# A nanobody against a Chloroflexota cytidyltransferase-like protein

The site on this target, a cytidyltransferase-like domain-containing protein from Chloroflexota, mixes two kinds of chemistry. Hydrophobic side chains on a helix and nearby strands lie close to several acidic residues. A binder has to cover the nonpolar surface without taking water from a carboxylate or backbone group that then has no partner. All complexes described here are computer models, and the binding outcomes are predictions drawn from them, not measurements.

Target sequence: MYGDLDCIDDLFNEIIDYVVINTDGEVVSSKKIVDKPKAFLSGYFNPLHSGHQILASVAGNELGTQVYFELAISSIGKSELTRDELFKRVLQFNGIAPVVLTNADMFYKKAILFNGVTFVVGWDTAVRIIDPLYYGGEIKEMYSKLRGIMGANCRFLVAGRLDKDRFYTLDNINIPKEFEDMFISVPEDKFRIDLSSTDLRKK

Starting nanobody (VHH) sequence: QVQLQESGGGLVQAGGSLRLSCKASGIVDRIAVITWYRQAPGKERELVALILRRGSTYTVDSVKGRFTISRDNVQNTVYLEMNNLKPEDTAVYYCNAKVIGDPEQYWGQGTQVTVSS

The two are predicted to dock like this:
Amino acid sequence: MYGDLDCIDDLFNEIIDYVVINTDGEVVSSKKIVDKPKAFLSGYFNPLHSGHQILASVAGNELGTQVYFELAISSIGKSELTRDELFKRVLQFNGIAPVVLTNADMFYKKAILFNGVTFVVGWDTAVRIIDPLYYGGEIKEMYSKLRGIMGANCRFLVAGRLDKDRFYTLDNINIPKEFEDMFISVPEDKFRIDLSSTDLRKK
Amino acid sequence: QVQLQESGGGLVQAGGSLRLSCKASGIVDRIAVITWYRQAPGKERELVALILRRGSTYTVDSVKGRFTISRDNVQNTVYLEMNNLKPEDTAVYYCNAKVIGDPEQYWGQGTQVTVSS
């Protein structure tokens, strides 16, 4: 273990909250970051797909800011990533886009770390965010966590999903009225066009 | 556009040492990462070590303490110092580069390392 990558050990030991690895290979601890990320696309990226990259680009244009990919080093129901596995995933982003490594495996935990950010999510993820099932079946817990996210001044930018002949958007999700302003739709004409081009080239 | 040329492989007895070189040419000032991989016969290619543009390095656990990655920015060459070599280190070693703003990866042709018992 050499050089700037000592902060990766600090992340695993919970001494720091997150690490940014920029496109050019610069590694920055959460304690030294000056320009905090303002938009994230969270995922496992095993592997990173062209759909992820297209969504990050479209979202970045819509938001007027760099979208960072975000990897949590642990997940509920999964073992913590080994350092070898983490670097296999990180290598996918070098030269392509910046990535943020966190210990935050839930959106409300990410919101605590990153006040005022926009989370870029797919349609299926947005459905889960407002489904009490993913909060132990407790609607009070869901509302508590969503209020925490809203109180941290965070938002969700929701990408649509094409399923056969129908395009599902934010309008197809029953967002509780209290949280309607926290969810923003990617315009269909911007994202649908990009997906169609990619789908024609995809195997 | 980047071209990579590996060298320094060969036959060595267990416990011996080798230094592999990965010389980069072309648009080298935008390389984000140089990575060494290896592939033994019948096995998948695996990560060995990497060096980021700003000089930070990582070496996988299986070779930690035996292998060291370094860079000479004047020669545009990345080195893999391999010490205390074991028969299980026998493989073709490849270097790989990723370039800022370029979705393509760049591979060398590989150099054979054979460690006899």

Residues are numbered sequentially along each chain, not by an antibody scheme. In the starting model, the binder's Val33, Leu47 and Leu50 gather around target Leu91, and its Tyr58 lies against target Arg83, Asp84 and Phe87. CDR2 also reaches the target's Asp24 to Glu26 stretch, while CDR3 meets the target backbone at Leu91 and Gly95. Each design makes one replacement in the parent sequence, meaning the best sequence so far, and is compared with it.

Design 1. Status of T35D: predicted affinity greatly diminished versus the parent sequence. Thr35, in CDR1, only grazes target Leu91, and with aspartate there the complex can no longer be modeled with confidence. A likely reason is that the position suits a small, neutral side chain, since a carboxylate beside a leucine would shed water and receive little in exchange. Thr35 stays.

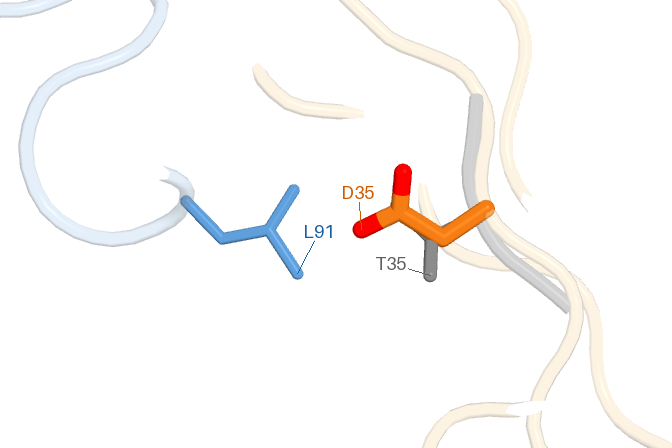
T35D is laid onto the parent's pose near target Leu91, with the old side chain gray, the new one orange and target residues blue. These views use one predicted model apiece and draw its polar contacts as dashes; the description keeps to bonds found in a majority of the models.

Design 2. Against the target, S56N makes for a worse predicted binder. Ser56, in CDR2, hydrogen bonds to target Asp4 and rests against Leu5. The asparagine variant has no reliable placement, so its contacts are unknown. An amide can also donate hydrogen bonds, which suggests that the difficulty is its greater size or different geometry. The serine is kept.

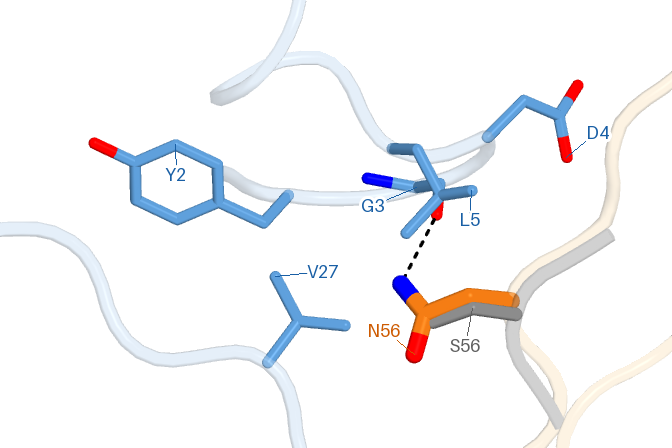
S56N is shown with target Tyr2 to Leu5 and Val27.

Design 3. When introduced into this binder, S56D is predicted to impair binding severely. The serine's contacts with target Asp4 and Leu5 give way to an uncertain binding mode. Aspartate is about the size of asparagine but normally cannot donate a hydrogen bond, and it would bring negative charge toward Asp4. That may explain why it fares worse still, and the parent is unchanged.

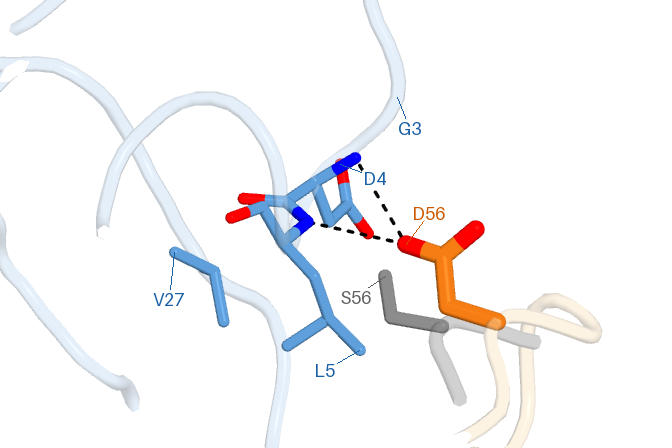
S56D is shown with target Gly3, Asp4, Leu5 and Val27.

Design 4. Status of S56R: computed affinity far below that of the parent sequence. Arginine could in principle pair with target Asp4, the serine's partner, yet again no dependable complex emerges. Neutral, negative and positive replacements have now all lost ground here. Each is larger than serine, so limited room is the simplest shared explanation, and Ser56 remains.

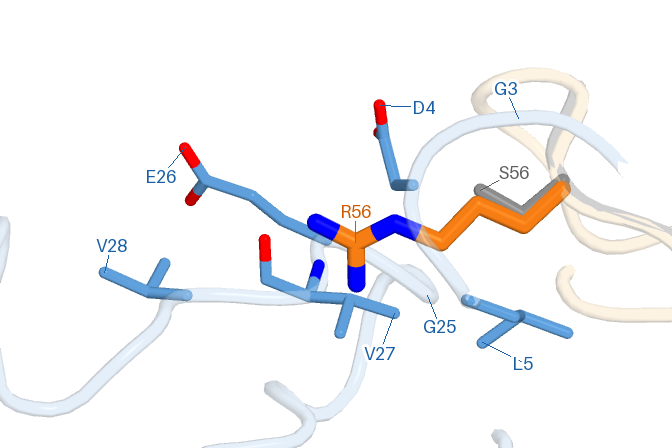
S56R is laid onto the parent's pose, with target Gly3 to Leu5 and Gly25 to Val28 drawn.

Design 5. Against the target, G101S makes for a much worse binder in the prediction. Gly101, in CDR3, forms a backbone-to-backbone hydrogen bond with target Gly95, whereas the serine variant cannot be placed with any certainty. Glycine allows close approach and backbone angles that other residues disfavor, and this contact may depend on either property. Gly101 is retained.

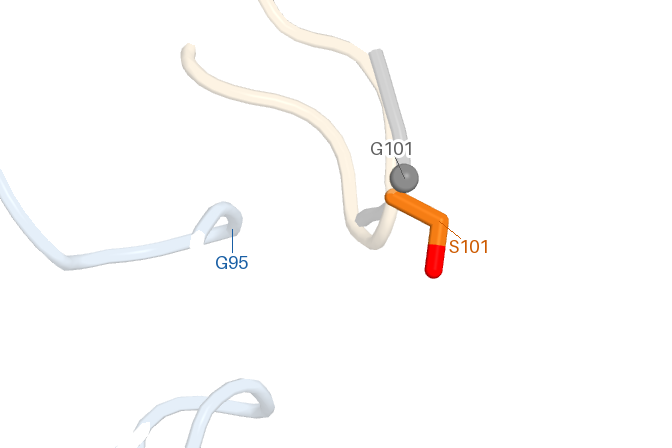
G101S is shown with target Gly95.

Design 6. When introduced into this binder, R54S improves predicted binding. Arg54, in CDR2, forms a salt bridge with target Asp24 and lies along Glu26. Serine gives up both and instead hydrogen bonds to the backbone of target Gly25. The salt bridge seems to be worth less than it looks, perhaps because a flexible, charged side chain is costly to immobilize and desolvate. R54S enters the parent sequence.

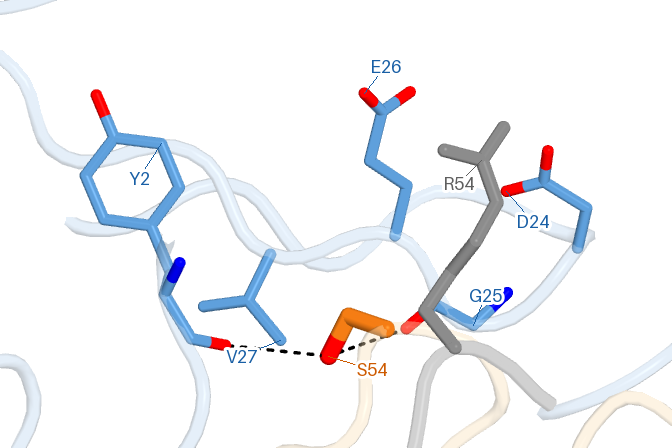
R54S is shown with target Tyr2 and Asp24 to Val27.

Design 7. Status of Y58W: modeled affinity sharply reduced from the parent sequence. Tyr58, in CDR2, contacts target Leu5, Arg83, Asp84 and Phe87, and hydrogen bonds to both the side chain and the backbone of Asp84. The tryptophan variant yields no trustworthy arrangement of the two proteins. An indole is wider and lacks the hydroxyl, so it probably cannot reproduce this combination of fit and hydrogen bonding. Tyr58 stays.

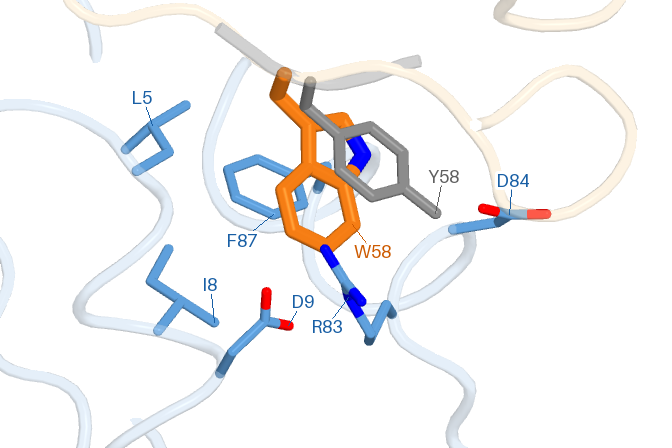
Y58W is shown with target Leu5, Ile8, Asp9, Arg83, Asp84 and Phe87.

Design 8. Against the target, L52Y makes for a far better predicted binder. Leu52, in CDR2, reaches only target Gly25. Tyrosine keeps that contact, extends to Ile21, Val27 and Asn94, and hydrogen bonds to Asn94, while the binder's Ala32 loses its own contact with that asparagine. The ring appears to cover hydrophobic strand surface that leucine leaves unused, with a polar partner waiting for its hydroxyl. L52Y joins R54S in the parent sequence.

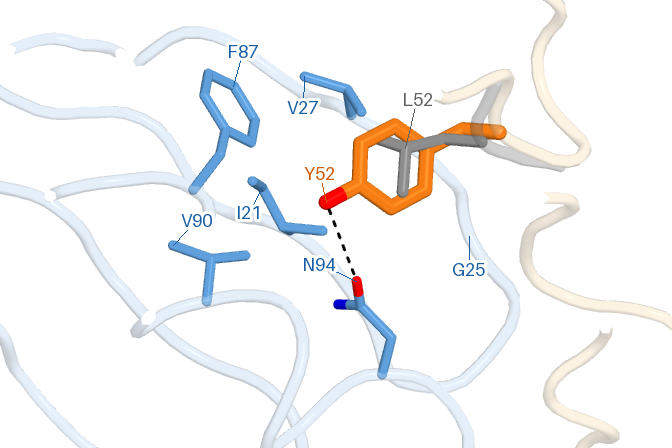
L52Y is shown with target Ile21, Gly25, Val27, Phe87, Val90 and Asn94.

Design 9. When introduced into this binder, Y58K is expected to weaken binding greatly. Lysine forms a salt bridge with target Asp84 and still touches Phe87, but the tyrosine's contact with Arg83 and its hydrogen bond to the Asp84 backbone are gone. Nearby, the binder's Ser54 and Ser56 pick up contacts with target Glu26 and Val27, respectively. These gains and the ion pair apparently cannot make up for a well-fitted phenol ring, so the replacement is dropped.

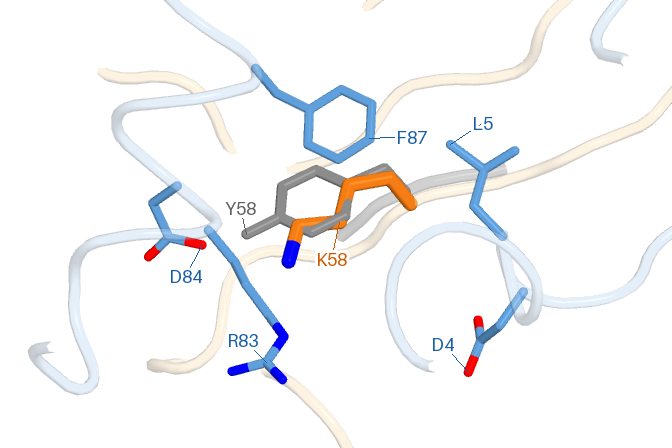
Y58K is shown with target Asp4, Leu5, Arg83, Asp84 and Phe87.

Design 10. Status of K98Y: predicted affinity much lower than in the parent sequence. Lys98, in CDR3, hydrogen bonds to the backbone of target Leu91 and lies against Asn94. Tyrosine touches both residues but makes no such bond. The binder's Val33 also loses contact with Leu91, although Ser56 gains one with target Val27. The backbone carbonyl probably needs a well-placed donor, and the rigid ring may disturb the packing around it. Lys98 is kept.

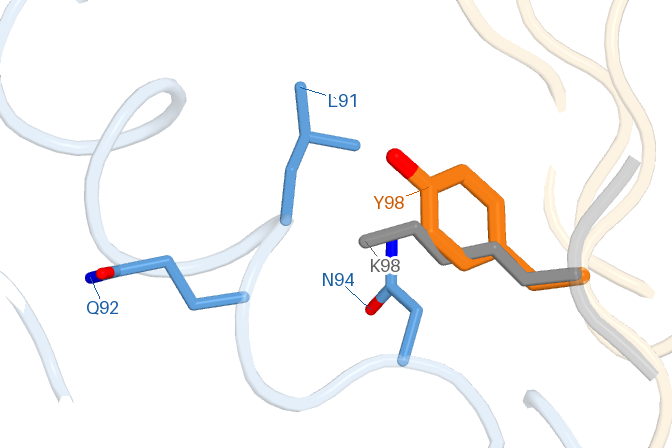
K98Y is shown with target Leu91, Gln92 and Asn94.

Design 11. Against the target, Y58R makes for a worse binder in the model. Arginine stays in contact with target Arg83 and Phe87 and finds a salt bridge with Asp9, but it loses the hydrogen bonds to Asp84 and puts positive charge near Arg83. The binder's Asp61 also loses a backbone hydrogen bond to Asp84, while Ser54 and Ser56 gain the same contacts as in design 9. The penalty is milder than for lysine, possibly because the flat guanidinium partly imitates a ring. Tyrosine remains the preferred residue.

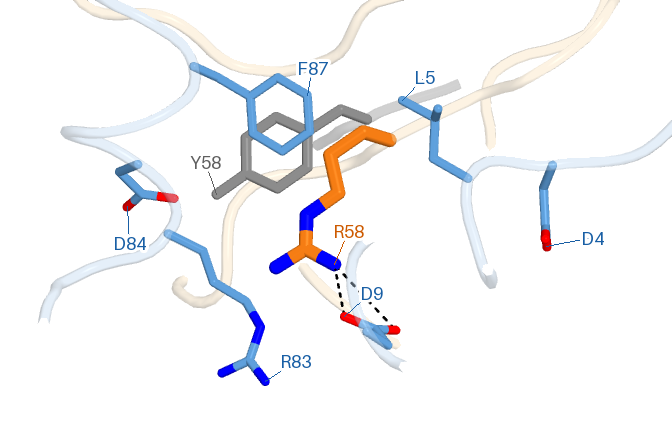
Y58R is shown with target Asp4, Leu5, Asp9, Arg83, Asp84 and Phe87.

Design 12. When introduced into this binder, V99Y has essentially no effect on predicted binding. Valine and tyrosine at this CDR3 position both make only glancing contact with target Gly95, so the added ring seems to have nothing to cover. A salt bridge appears between binder Arg53 and target Asp24, with no evident net benefit. The parent keeps Val99.

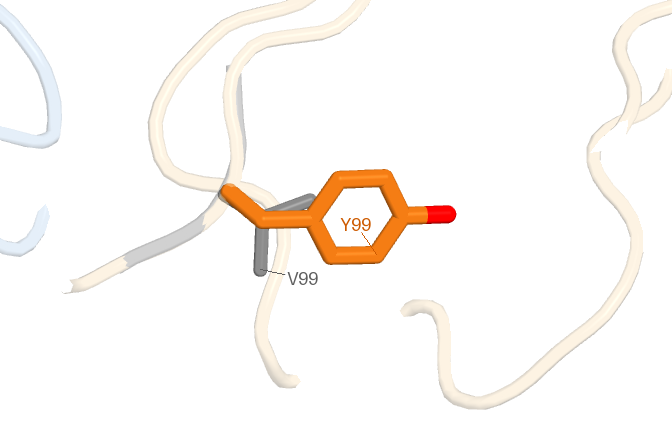
V99Y is shown with no target residue close enough to be drawn.

Design 13. Status of A32G: expected affinity greatly diminished versus the parent sequence. In the current parent, Ala32 of CDR1 sits against target Asp24, and without its methyl group the binding mode becomes uncertain. So small a contact hardly explains so large a loss. Glycine may also loosen the loop that presents the binder's Val33 to target Leu91. Ala32 stays.

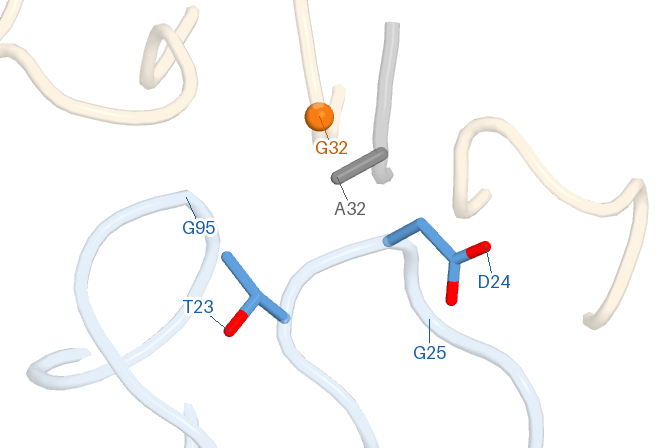
A32G is shown with target Thr23, Asp24, Gly25 and Gly95.

Design 14. Against the target, Y52S makes for a far worse predicted binder. Serine touches only target Gly25, giving up Ile21, Val27 and Asn94 along with the hydrogen bond to Asn94. The binder's Ser54 also loses its hydrogen bonds to the Gly25 backbone, though it gains contact with Glu26. Together with the leucine result, this suggests that neither a short hydroxyl side chain nor an aliphatic one has the reach this position needs. Tyr52 is retained.

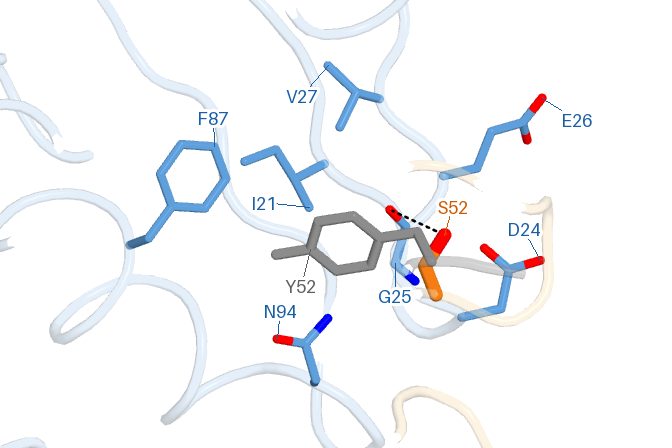
Y52S is shown with target Ile21, Asp24 to Val27, Phe87 and Asn94.

Design 15. When introduced into this binder, S54Y strengthens predicted binding. Ser54 hydrogen bonds to the backbone of target Gly25, whereas tyrosine lies against Asp24 and Glu26 and hydrogen bonds to Asp24. Elsewhere, binder Ser56 gains contact with target Val27, and binder Asp61 loses its backbone hydrogen bond to Asp84. Tyrosine engages the same acidic residues as the original arginine, but with a stiffer, uncharged side chain, which may be why it does best of the three. S54Y enters the parent sequence.

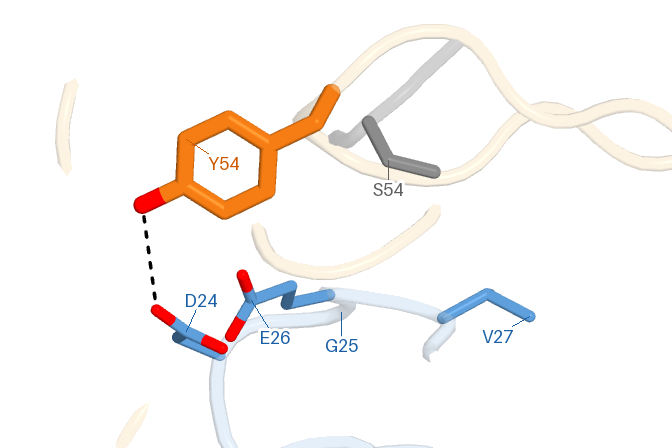
S54Y is shown with target Asp24 to Val27.

Design 16. Status of K98R: predicted affinity about level with the parent sequence. Arginine preserves the lysine's hydrogen bond to the backbone of target Leu91 and its contacts with Leu91 and Asn94. Set beside K98Y, this supports the idea that the position needs a long, flexible donor, with positive charge perhaps helping. With no clear gain, Lys98 stays.

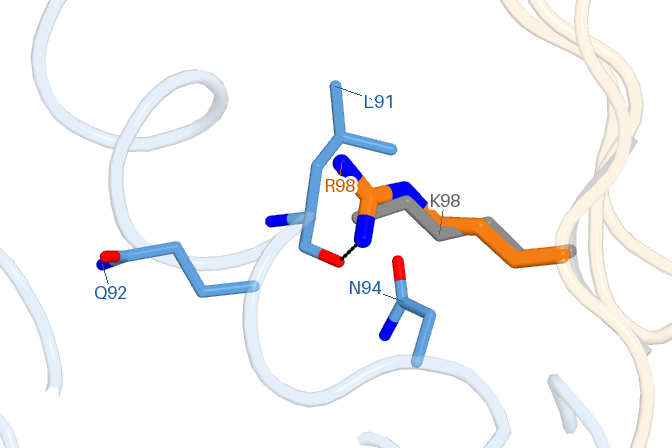
K98R is shown with target Leu91, Gln92 and Asn94.

Design 17. Against the target, T35W makes for a much worse predicted binder. Thr35 has only marginal contact with target Leu91, and the tryptophan variant gives no credible complex. The indole may crowd the binder residues that already surround Leu91. As aspartate also fares badly, the threonine's light contact does not appear to signal a freely changeable position, and it is kept.

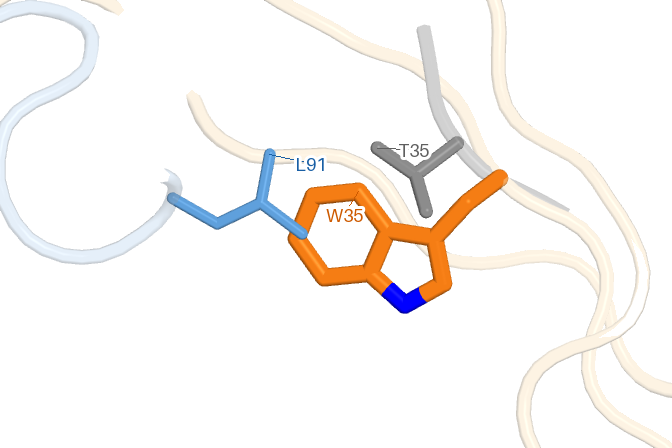
T35W is shown with target Leu91.

The best sequence overall is design 15, which differs from the start by L52Y and R54Y, the latter reached by way of serine. Its interface is modeled with confidence, and it is predicted to bind far better than the starting nanobody.

Final sequence: QVQLQESGGGLVQAGGSLRLSCKASGIVDRIAVITWYRQAPGKERELVALIYRYGSTYTVDSVKGRFTISRDNVQNTVYLEMNNLKPEDTAVYYCNAKVIGDPEQYWGQGTQVTVSS

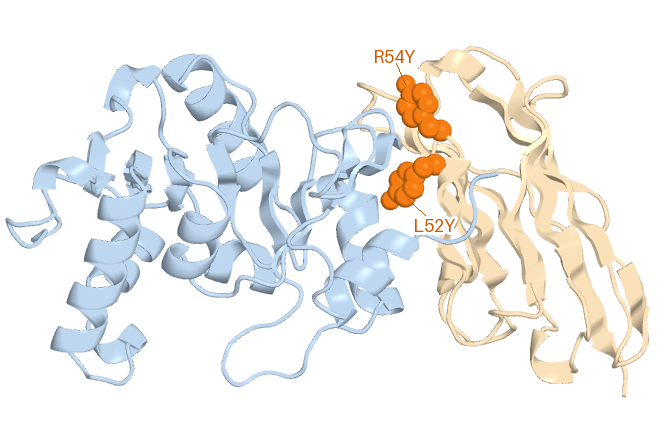
The final complex is shown with the target pale blue, the binder pale orange and the side chains that differ from the start as orange spheres.

For this target, the predictions favor tyrosines at three CDR2 positions, each combining surface contact with hydrogen bonding. Tyr52 covers target Ile21, Gly25 and Val27 and bonds to Asn94. Tyr54 lies over target Asp24 and Glu26, and Tyr58 fits against Arg83, Asp84 and Phe87. Binder position 98 needs a long donor, lysine or arginine, for the backbone of target Leu91. The binder's Val33, Leu47 and Leu50 supply the hydrophobic contact with that leucine, and its Thr57 backbone bonds to target Gly3 and Leu5, although none of these was varied.

The predictions also favor keeping the binder's small residues: Ala32, Thr35, Ser56 and Gly101. They argue against charge or bulk at 35 and 56, glycine at 32, and shortening the side chain at 52. An added aromatic ring brings no predicted gain at 99 and a large loss at 98, and tryptophan is no substitute for Tyr58. Despite the site's many carboxylates, adding positive charge is best avoided as a default, since at binder positions 54 and 58 the models prefer a neutral tyrosine to a side chain that forms a salt bridge.